Mutational analysis of a nanobody designed against a HicB-like antitoxin domain

The starting design was a 113-residue nanobody (VHH) modelled against a largely helical, acid-rich face of its target, a HicB-like antitoxin domain-containing protein from Lachnospiraceae. All structures were computed, and every statement about binding came from a prediction of interface quality rather than a measurement. Residues are numbered sequentially along each chain, not by an antibody scheme.

Target sequence: MTYYYPAVIRKKEDGYRVDVIDLEDCYGEGKTKEEALEDARYAGVNWLLVESEESMDFPRQTHLDDIVLGEGEEKTMLAFLMPKEGWDE

Starting nanobody sequence: QVQLQESGGGLVQAGGSLRLSCAASGNTYRGGFMGWYRQAPGKEREFVAAILGGDRTYYADSVKGRFTISRDNAKNTVYLQMNSLKPEDTAVYYCASDALEYWGQGTQVTVSS

Computed backbone of the complex, before any changes:
């Protein structure tokens, strides 16, 4: 099962931070955009895996076009491929 | 590659406490996730607790109020404080990271009645 959520790429003094804005406190960091995006992808998969233990009521996806960017920010859509069918019990 | 090392398991009487540690070494693990799972003989591996980025914590219903997960970022280590232990908590406890791609070797927790 694959879930899609938008992310905002923010340049920092010593690298990048990528926030998955619809998932609370879900973000990645890295020295490059690519590393930060990969880190955010793992954070999103982990977030969804753990959240599925509480409920399958996942957050609404914000439409990419509705995101207003600040200076120097970029936006992209991330795909979160869930490696298993649900949480093993 | 990330290597995970659990420690702190052992034998304890019911009602007692243990603290497990999971230290990550090698490359930094990704996604800010560390989780604890356990497997008792003859049972499937089950979720126990997890800590995510921003220090959000999650617990299985069976351990809520008794177990506490925490993180020491300076040591790249996650802890599981287990209080009010019951014989039903007897299992091998595993830590995992990086969307469950990496697992530790496991540490045995045995709770005697």
């Amino acid at each position: 099962m694959t879930y899609y959520y938008p992310a905002v790429i923010r340049k920092k003094e010593d690298g990048y931070r990528v926030d998955v804005i619809d998932l609370e406190d879900c973000y990645g960091e890295g020295k490059t955009k690519e590393e930060a995006l990969e880190d955010a992808r793992y954070a999103g998969v982990n977030w969804l895996l753990v959240e599925s233990e509480e409920s399958m009521d996942f957050p609404r996806q914000t439409h990419l076009d509705d995101i207003v960017l600040g200076e120097g920010e970029e936006k992209t859509m991330l795909a979160f491929l869930m490696p298993k069918e649900g949480w093993d019990e | 590659q990330v290597q995970l090392q659990e420690s702190g398991g052992g034998l304890v009487q019911a009602g007692g406490s243990l603290r497990l540690s999971c230290a990550a070494s090698g490359n930094t693990y990704r996604g800010g996730f560390m989780g604890w799972y356990r497997q008792a003989p003859g049972k499937e591996r089950e979720f126990v607790a997890a800590i995510l980025g921003g220090d959000r914590t999650y617990y299985a219903d069976s351990v809520k109020g008794r177990f506490t997960i925490s993180r020491d970022n300076a040591k790249n280590t996650v802890y599981l404080q287990m209080n009010s232990l019951k014989p039903e908590d007897t299992a091998v406890y595993y830590c995992a990271s990086d969307a469950l791609e990496y697992w530790g070797q496991g540490t045995q927790v045995t709770v005697s009645s």

In the starting model, the binder's CDR1 lay at one end of a target helix, with R30 reaching target E38 and Y42, the G31 backbone bonding to target D39, and F33 resting on target N46 and V50. CDR3 residues D98 to E101 covered target Y42, V45, N46 and L49. In CDR2, A50 and L52 met the middle of the helix, R56 lay against target loop residues E24 and D25, and Y58 reached target V50, E51 and E54. Framework residue F47 touched target E53. Each variant was built on, and compared with, the best design up to that point, called the baseline. All mutations were in the binder.

The L52A variant was likely a far poorer binder than the baseline. L52 had packed against target N46, W47 and V50, and with alanine no reliable binding mode was found. A methyl group presumably could not fill the space that leucine occupied against this partly hydrophobic patch.

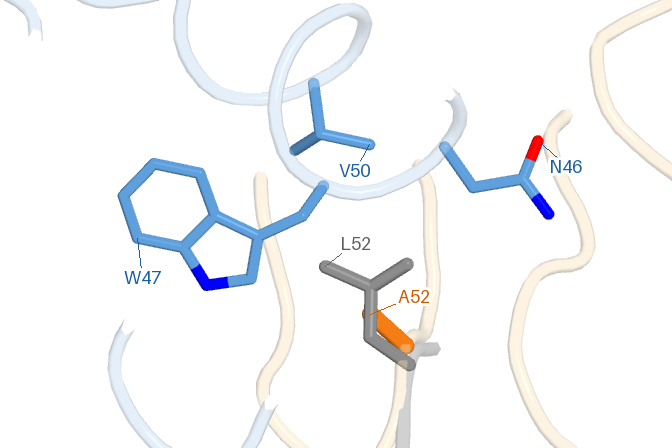
L52A is shown with target N46, W47 and V50, with the old side chain in gray, the new one in orange and target residues in blue, as in all close-ups. Here and below, any dashes link polar atoms that lie close in one sampled model; some don't hold up in repeat predictions, and the text doesn't count them.

The combination of R30N and A99Y seemed to hurt predicted binding. R30 had formed a salt bridge with target E38 and both hydrogen-bonded to and packed on Y42, while A99 had sat against target Y42 and V45 with its backbone bonded to N46. The variant could not be placed with confidence. Asparagine lacks arginine's reach and charge, and tyrosine may have been too large for the alanine's site, but the effects could not be separated.

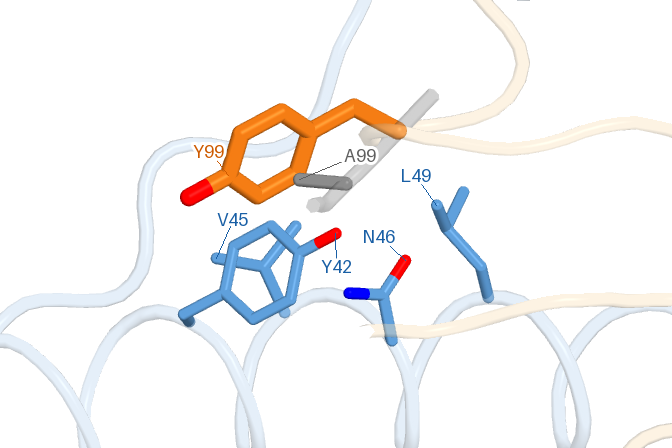
A99Y is shown with target Y42, V45, N46 and L49.

Relative to the baseline, R30Y, F33T and L100D together weakened the predicted association with the target. No dependable pose emerged. The variant gave up the positive charge facing target E38, shrank the side chain on target N46 and V50, and put a carboxylate where leucine had met target L49. Any of these could have contributed.

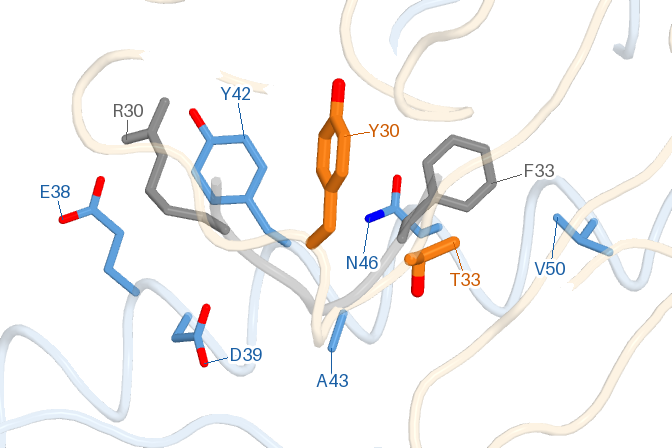
F33T and R30Y are shown, with the variant laid onto the earlier design's pose, near target E38, D39, Y42, N46 and V50.

Within CDR2, the Y58K mutation increased the predicted affinity for the target. Tyrosine had packed on target V50 and E54 and hydrogen-bonded to E51. Lysine kept the V50 contact and formed salt bridges with both glutamates. Its aliphatic stem and charged tip appeared well matched to a site where a hydrophobic residue adjoins acidic ones. This variant became the baseline.

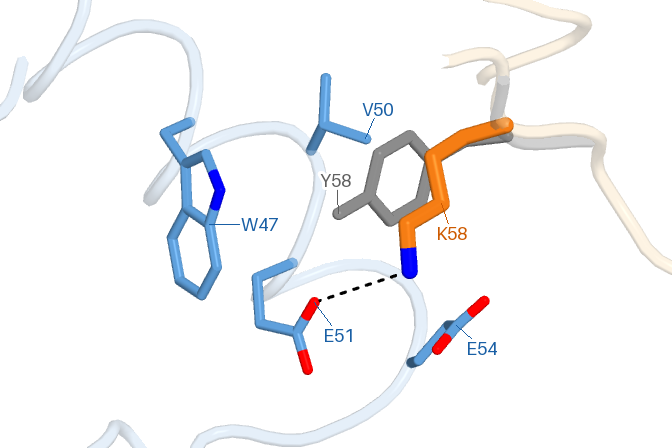
Y58K is shown with target W47, V50, E51 and E54.

Given R30L, the binder was expected to bind the target worse. Leucine could supply neither the salt bridge to target E38 nor the hydrogen bond to Y42, and the model lacked a convincing pose. As a single mutation, it suggested that a hydrophobic side chain could not stand in for arginine, and that losing R30 might have sufficed to explain the earlier variants carrying asparagine or tyrosine there.

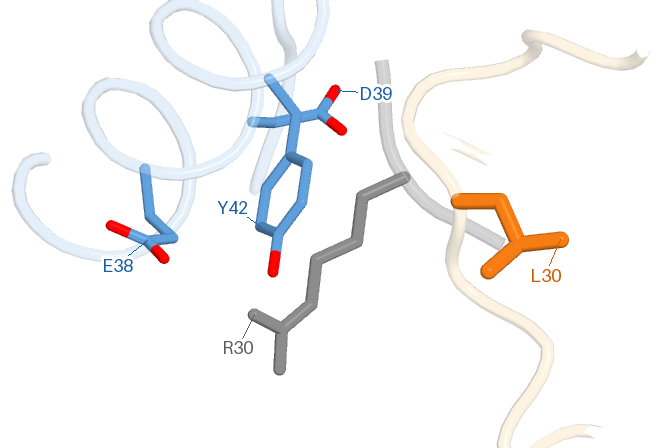
R30L is shown with target E38, D39 and Y42.

D98Y with A99S probably left the binder holding the target less tightly in the model. Both original residues had lain against target Y42, and A99 also against V45. The variant's placement was uncertain. A bulky ring at 98 or a hydroxyl next to the target's valine could each have disturbed this close fit.

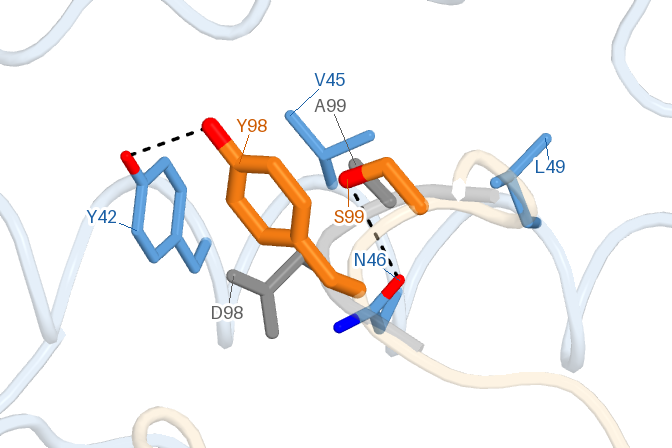
A99S and D98Y are shown with target Y42, V45, N46 and L49.

The variant carrying R30Y, G53F and R56A was predicted to be a far poorer binder than the baseline. Besides the R30 contacts, the baseline had a hydrogen bond from R56 to the backbone of target E24, while G53 only grazed target D25 and Y27. No credible complex was obtained. Removing two arginines from opposite an acidic surface was a plausible cause, although the added phenylalanine may also have mattered.

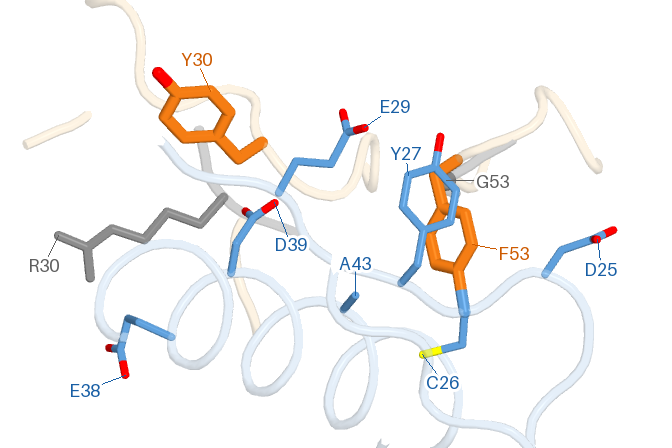
R30Y and G53F are shown with target residues including D25, Y27, E29, E38 and D39.

Introducing G32N and G53R seemed to help predicted binding. Neither glycine had made a substantial contact. N32 now hydrogen-bonded to target D39, and R53 packed on target Y27, bonded to its backbone and formed a salt bridge with D39. Arginine appeared to bridge the target's strand and helix. The pose shifted, so that binder R30 gained a salt bridge to target D39, D98 a hydrogen bond to target N46, and L100 a contact with target P83. The bonds from R30 to target Y42 and from G31 to target D39 were lost, as was the packing of F47 on target V50. Both mutations were carried forward, though this variant could not apportion the gain.

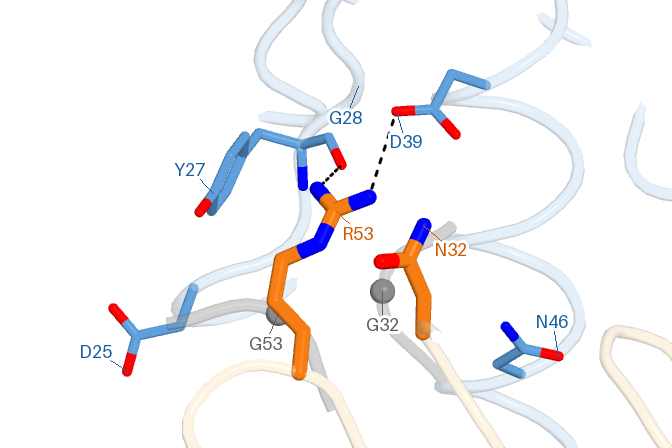
G53R and G32N are shown with target D25, Y27, G28, D39 and N46.

Relative to the new baseline, A50L greatly weakened the predicted association. Alanine had only brushed target V50. Leucine packed against it, but binder L52 lost its contact with target N46. The larger side chain may have crowded the interface and displaced its neighbor, although so small a change in contacts did not fully explain so large a loss.

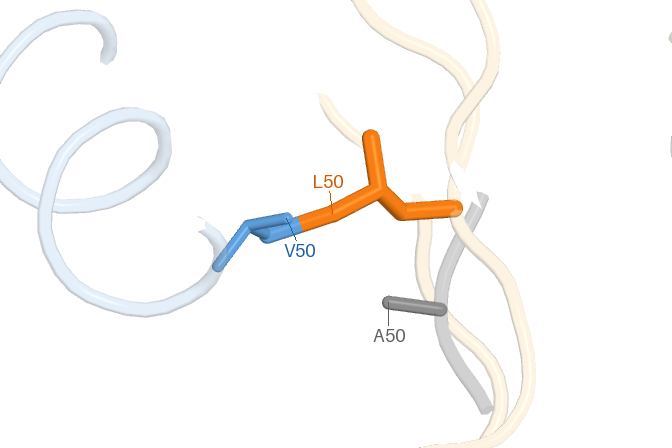
A50L is shown with target V50.

Together, N32G, F33S and G54A increased the predicted affinity. The restored G32 gave up the hydrogen bond to target D39, serine kept phenylalanine's contact with target N46, and A54 packed on target D25 where glycine had made no lasting contact. The contacts from binder R30 to target Y42, G31 to target D39 and F47 to target V50 that had been lost in the earlier shift returned, while those that R30, D98 and L100 had gained disappeared. Smaller CDR1 side chains may have let that loop settle against the helix. This variant became the baseline, showing that neither N32 nor an aromatic ring at 33 was required.

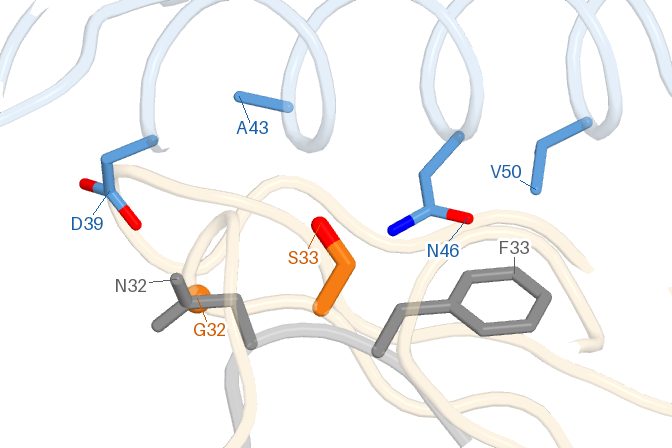
F33S and N32G are shown with target D39, A43, N46 and V50.

With R53G, the binder was expected to bind far worse. The reversion removed the side chain that engaged target Y27 and D39, and no trustworthy pose remained. The starting design had docked with glycine here, so the dependence on arginine apparently reflected the surrounding mutations as well.

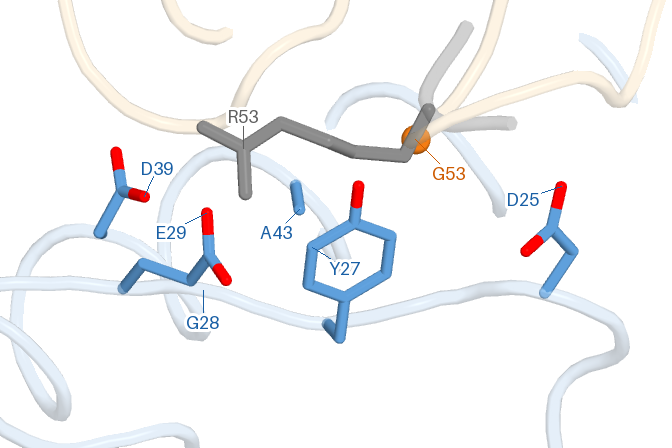
R53G is shown with target residues including D25, Y27, G28 and D39.

G31I with L100Y probably left the binder less tightly bound in the prediction. Y100 kept leucine's packing on target L49 and added hydrogen bonds to the L49 backbone and to target E53. Binder S33, R53 and R56 also gained contacts, with target N46, A43 and E51 respectively. However, I31 lost glycine's backbone bond to target D39, and R30 lost its hold on target E38 and Y42. The disruption of CDR1, plausibly caused by the branched isoleucine, appeared to outweigh the gains.

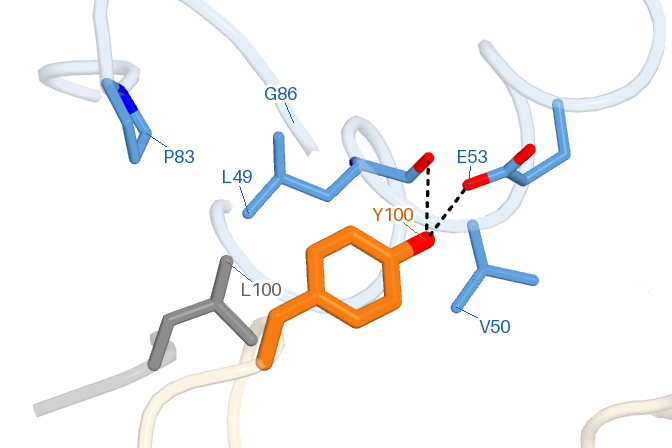
L100Y is shown with target L49, V50, E53, P83 and G86.

The L52F variant was likely a poorer binder than the baseline. Phenylalanine kept leucine's contacts with target N46 and W47 and also reached V50, but binder R56 lost its packing and salt bridge with target E24. The ring may have pushed this part of CDR2 away from the target loop. Alongside L52A, this suggested a site with a preferred side-chain size.

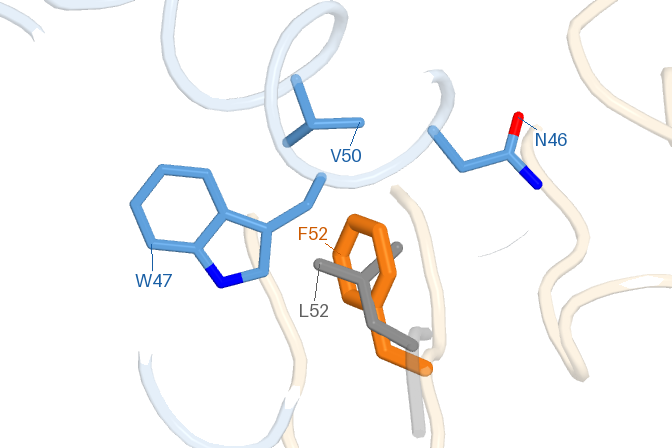
L52F is shown with target N46, W47 and V50.

The R53F mutation seemed to hurt predicted binding severely. The variant had no well-defined pose. Phenylalanine could in principle pack on target Y27, but could neither bond to its backbone nor pair with target D39. Since glycine had also fared badly, the position appeared to need arginine's charge and hydrogen bonding, and bulk alone was not enough.

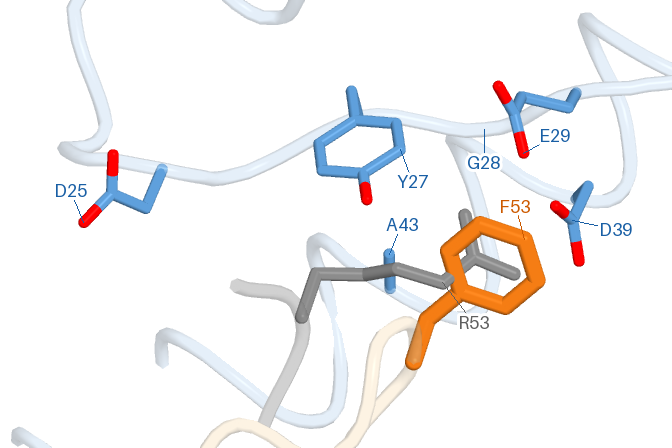
R53F is shown with target residues including D25, Y27, G28 and D39.

Compared with the baseline, A54G and K58F weakened the predicted association. G54 no longer touched target D25, and F58 kept the contact with target V50 but lost the salt bridges to target E51 and E54. Binder F47 and A50 came off target V50, and R56 stopped packing on target E24, while R30 and L100 gained packing on target E38 and P83. The result agreed with the earlier preference for lysine at 58, but did not isolate it.

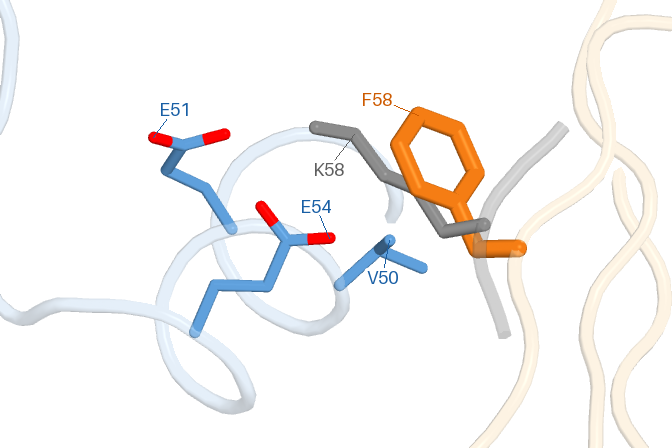
K58F is shown with target V50, E51 and E54.

The pair L52I and D98W sharply decreased the predicted affinity. I52 retained the contacts with target N46 and W47 and added V50, whereas W98 lay on target L49 instead of Y42, where aspartate had been. The pose shifted and binder R30 lost target E38 and Y42. Tryptophan may have been too large for the site, as suspected for tyrosine, but a role for isoleucine could not be excluded.

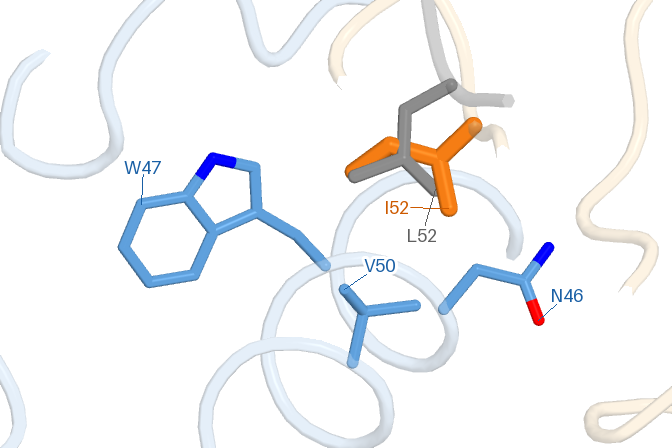
L52I is shown with target N46, W47 and V50.

Given A54G alone, the binder was expected to bind worse. Alanine's packing on target D25 gave way to a marginal contact with target Y27. The methyl group therefore seemed useful, through that packing or by restraining the loop, and its removal could have accounted for at least part of the loss seen alongside K58F.

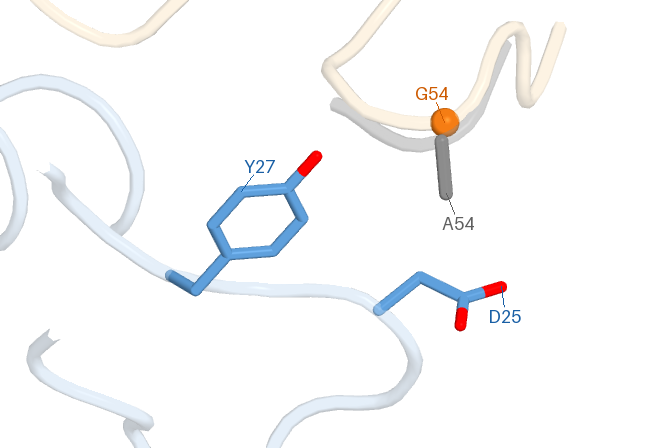
A54G is shown with target D25 and Y27.

L52T, R53L and L100F together probably left the binder far less tightly bound in the model. The prediction did not settle on a binding mode. Threonine offered less hydrophobic surface to target W47, leucine could not make arginine's polar contacts with target Y27 and D39, and phenylalanine enlarged the residue on target L49. The single substitutions at 53 suggested that losing arginine might have been enough.

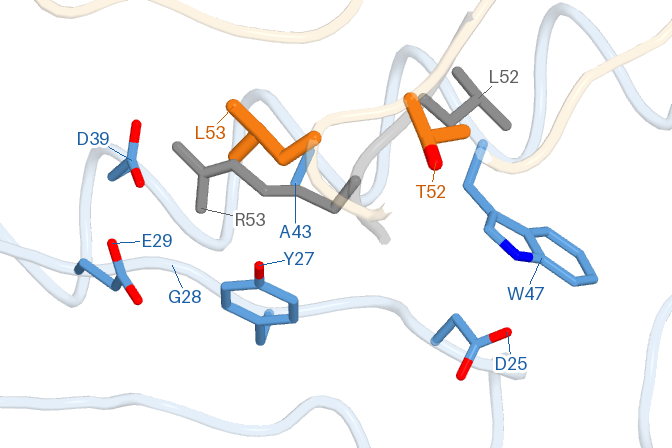
R53L and L52T are shown, with the variant laid onto the earlier design's pose, near target residues including D25, Y27, D39 and W47.

The variant with G31Q, G32N and Y59F was predicted to be a far poorer binder than the baseline. Q31 lost the backbone bond to target D39, N32 did not regain its earlier bond to that residue, and position 59 made no sustained contact with either side chain. Binder R56 gained a salt bridge to target E51, but R30 lost its bonds to target E38 and Y42, and F47 left target V50. The resemblance to the G31I variant suggested that a side chain at 31 unseated R30, though neither substitution was tested alone.

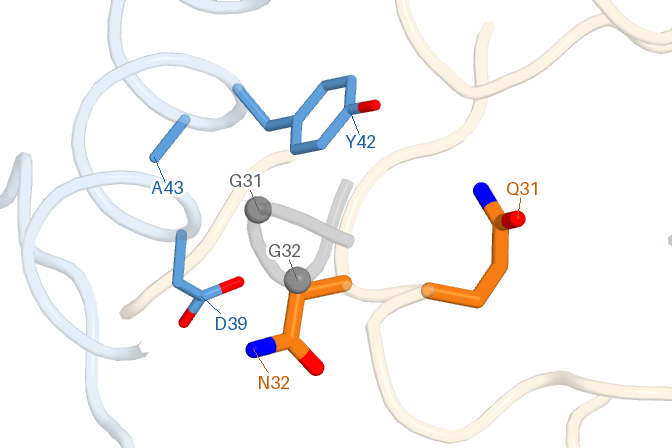
G32N and G31Q are shown with target D39, Y42 and A43.

The best design overall was thus the one produced by N32G, F33S and G54A, which differed from the start by F33S, G53R, G54A and Y58K. It was predicted to bind far better than the starting design, with moderate confidence in the modelled interface.

Final nanobody sequence: QVQLQESGGGLVQAGGSLRLSCAASGNTYRGGSMGWYRQAPGKEREFVAAILRADRTKYADSVKGRFTISRDNAKNTVYLQMNSLKPEDTAVYYCASDALEYWGQGTQVTVSS

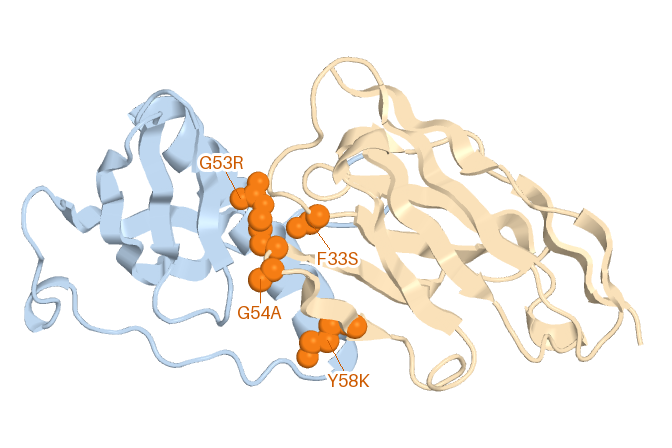
The whole final complex is shown with the target in pale blue, the binder in pale orange and the side chains that differ from the start as orange spheres.

Overall, the predictions favored long, positively charged binder side chains around the target's helix: R30 facing target E38 and Y42, R53 spanning target Y27 and D39, and K58 facing target E51 and E54. R56 paired with target E24, but was never mutated alone. At the center, they favored a close fit, with leucine at 52 on target N46 and W47, and alanine at 50 and 54 on target V50 and D25. With less direct evidence, they favored glycine at 31, small residues at 32 and 33, and the original CDR3 over target Y42, V45 and L49. They disfavored uncharged replacements at 30 and 53, shrinking or enlarging L52, enlarging A50, and variants with bulky residues at 31, 98 or 99. New contacts tended not to pay when they came at the cost of established ones nearby.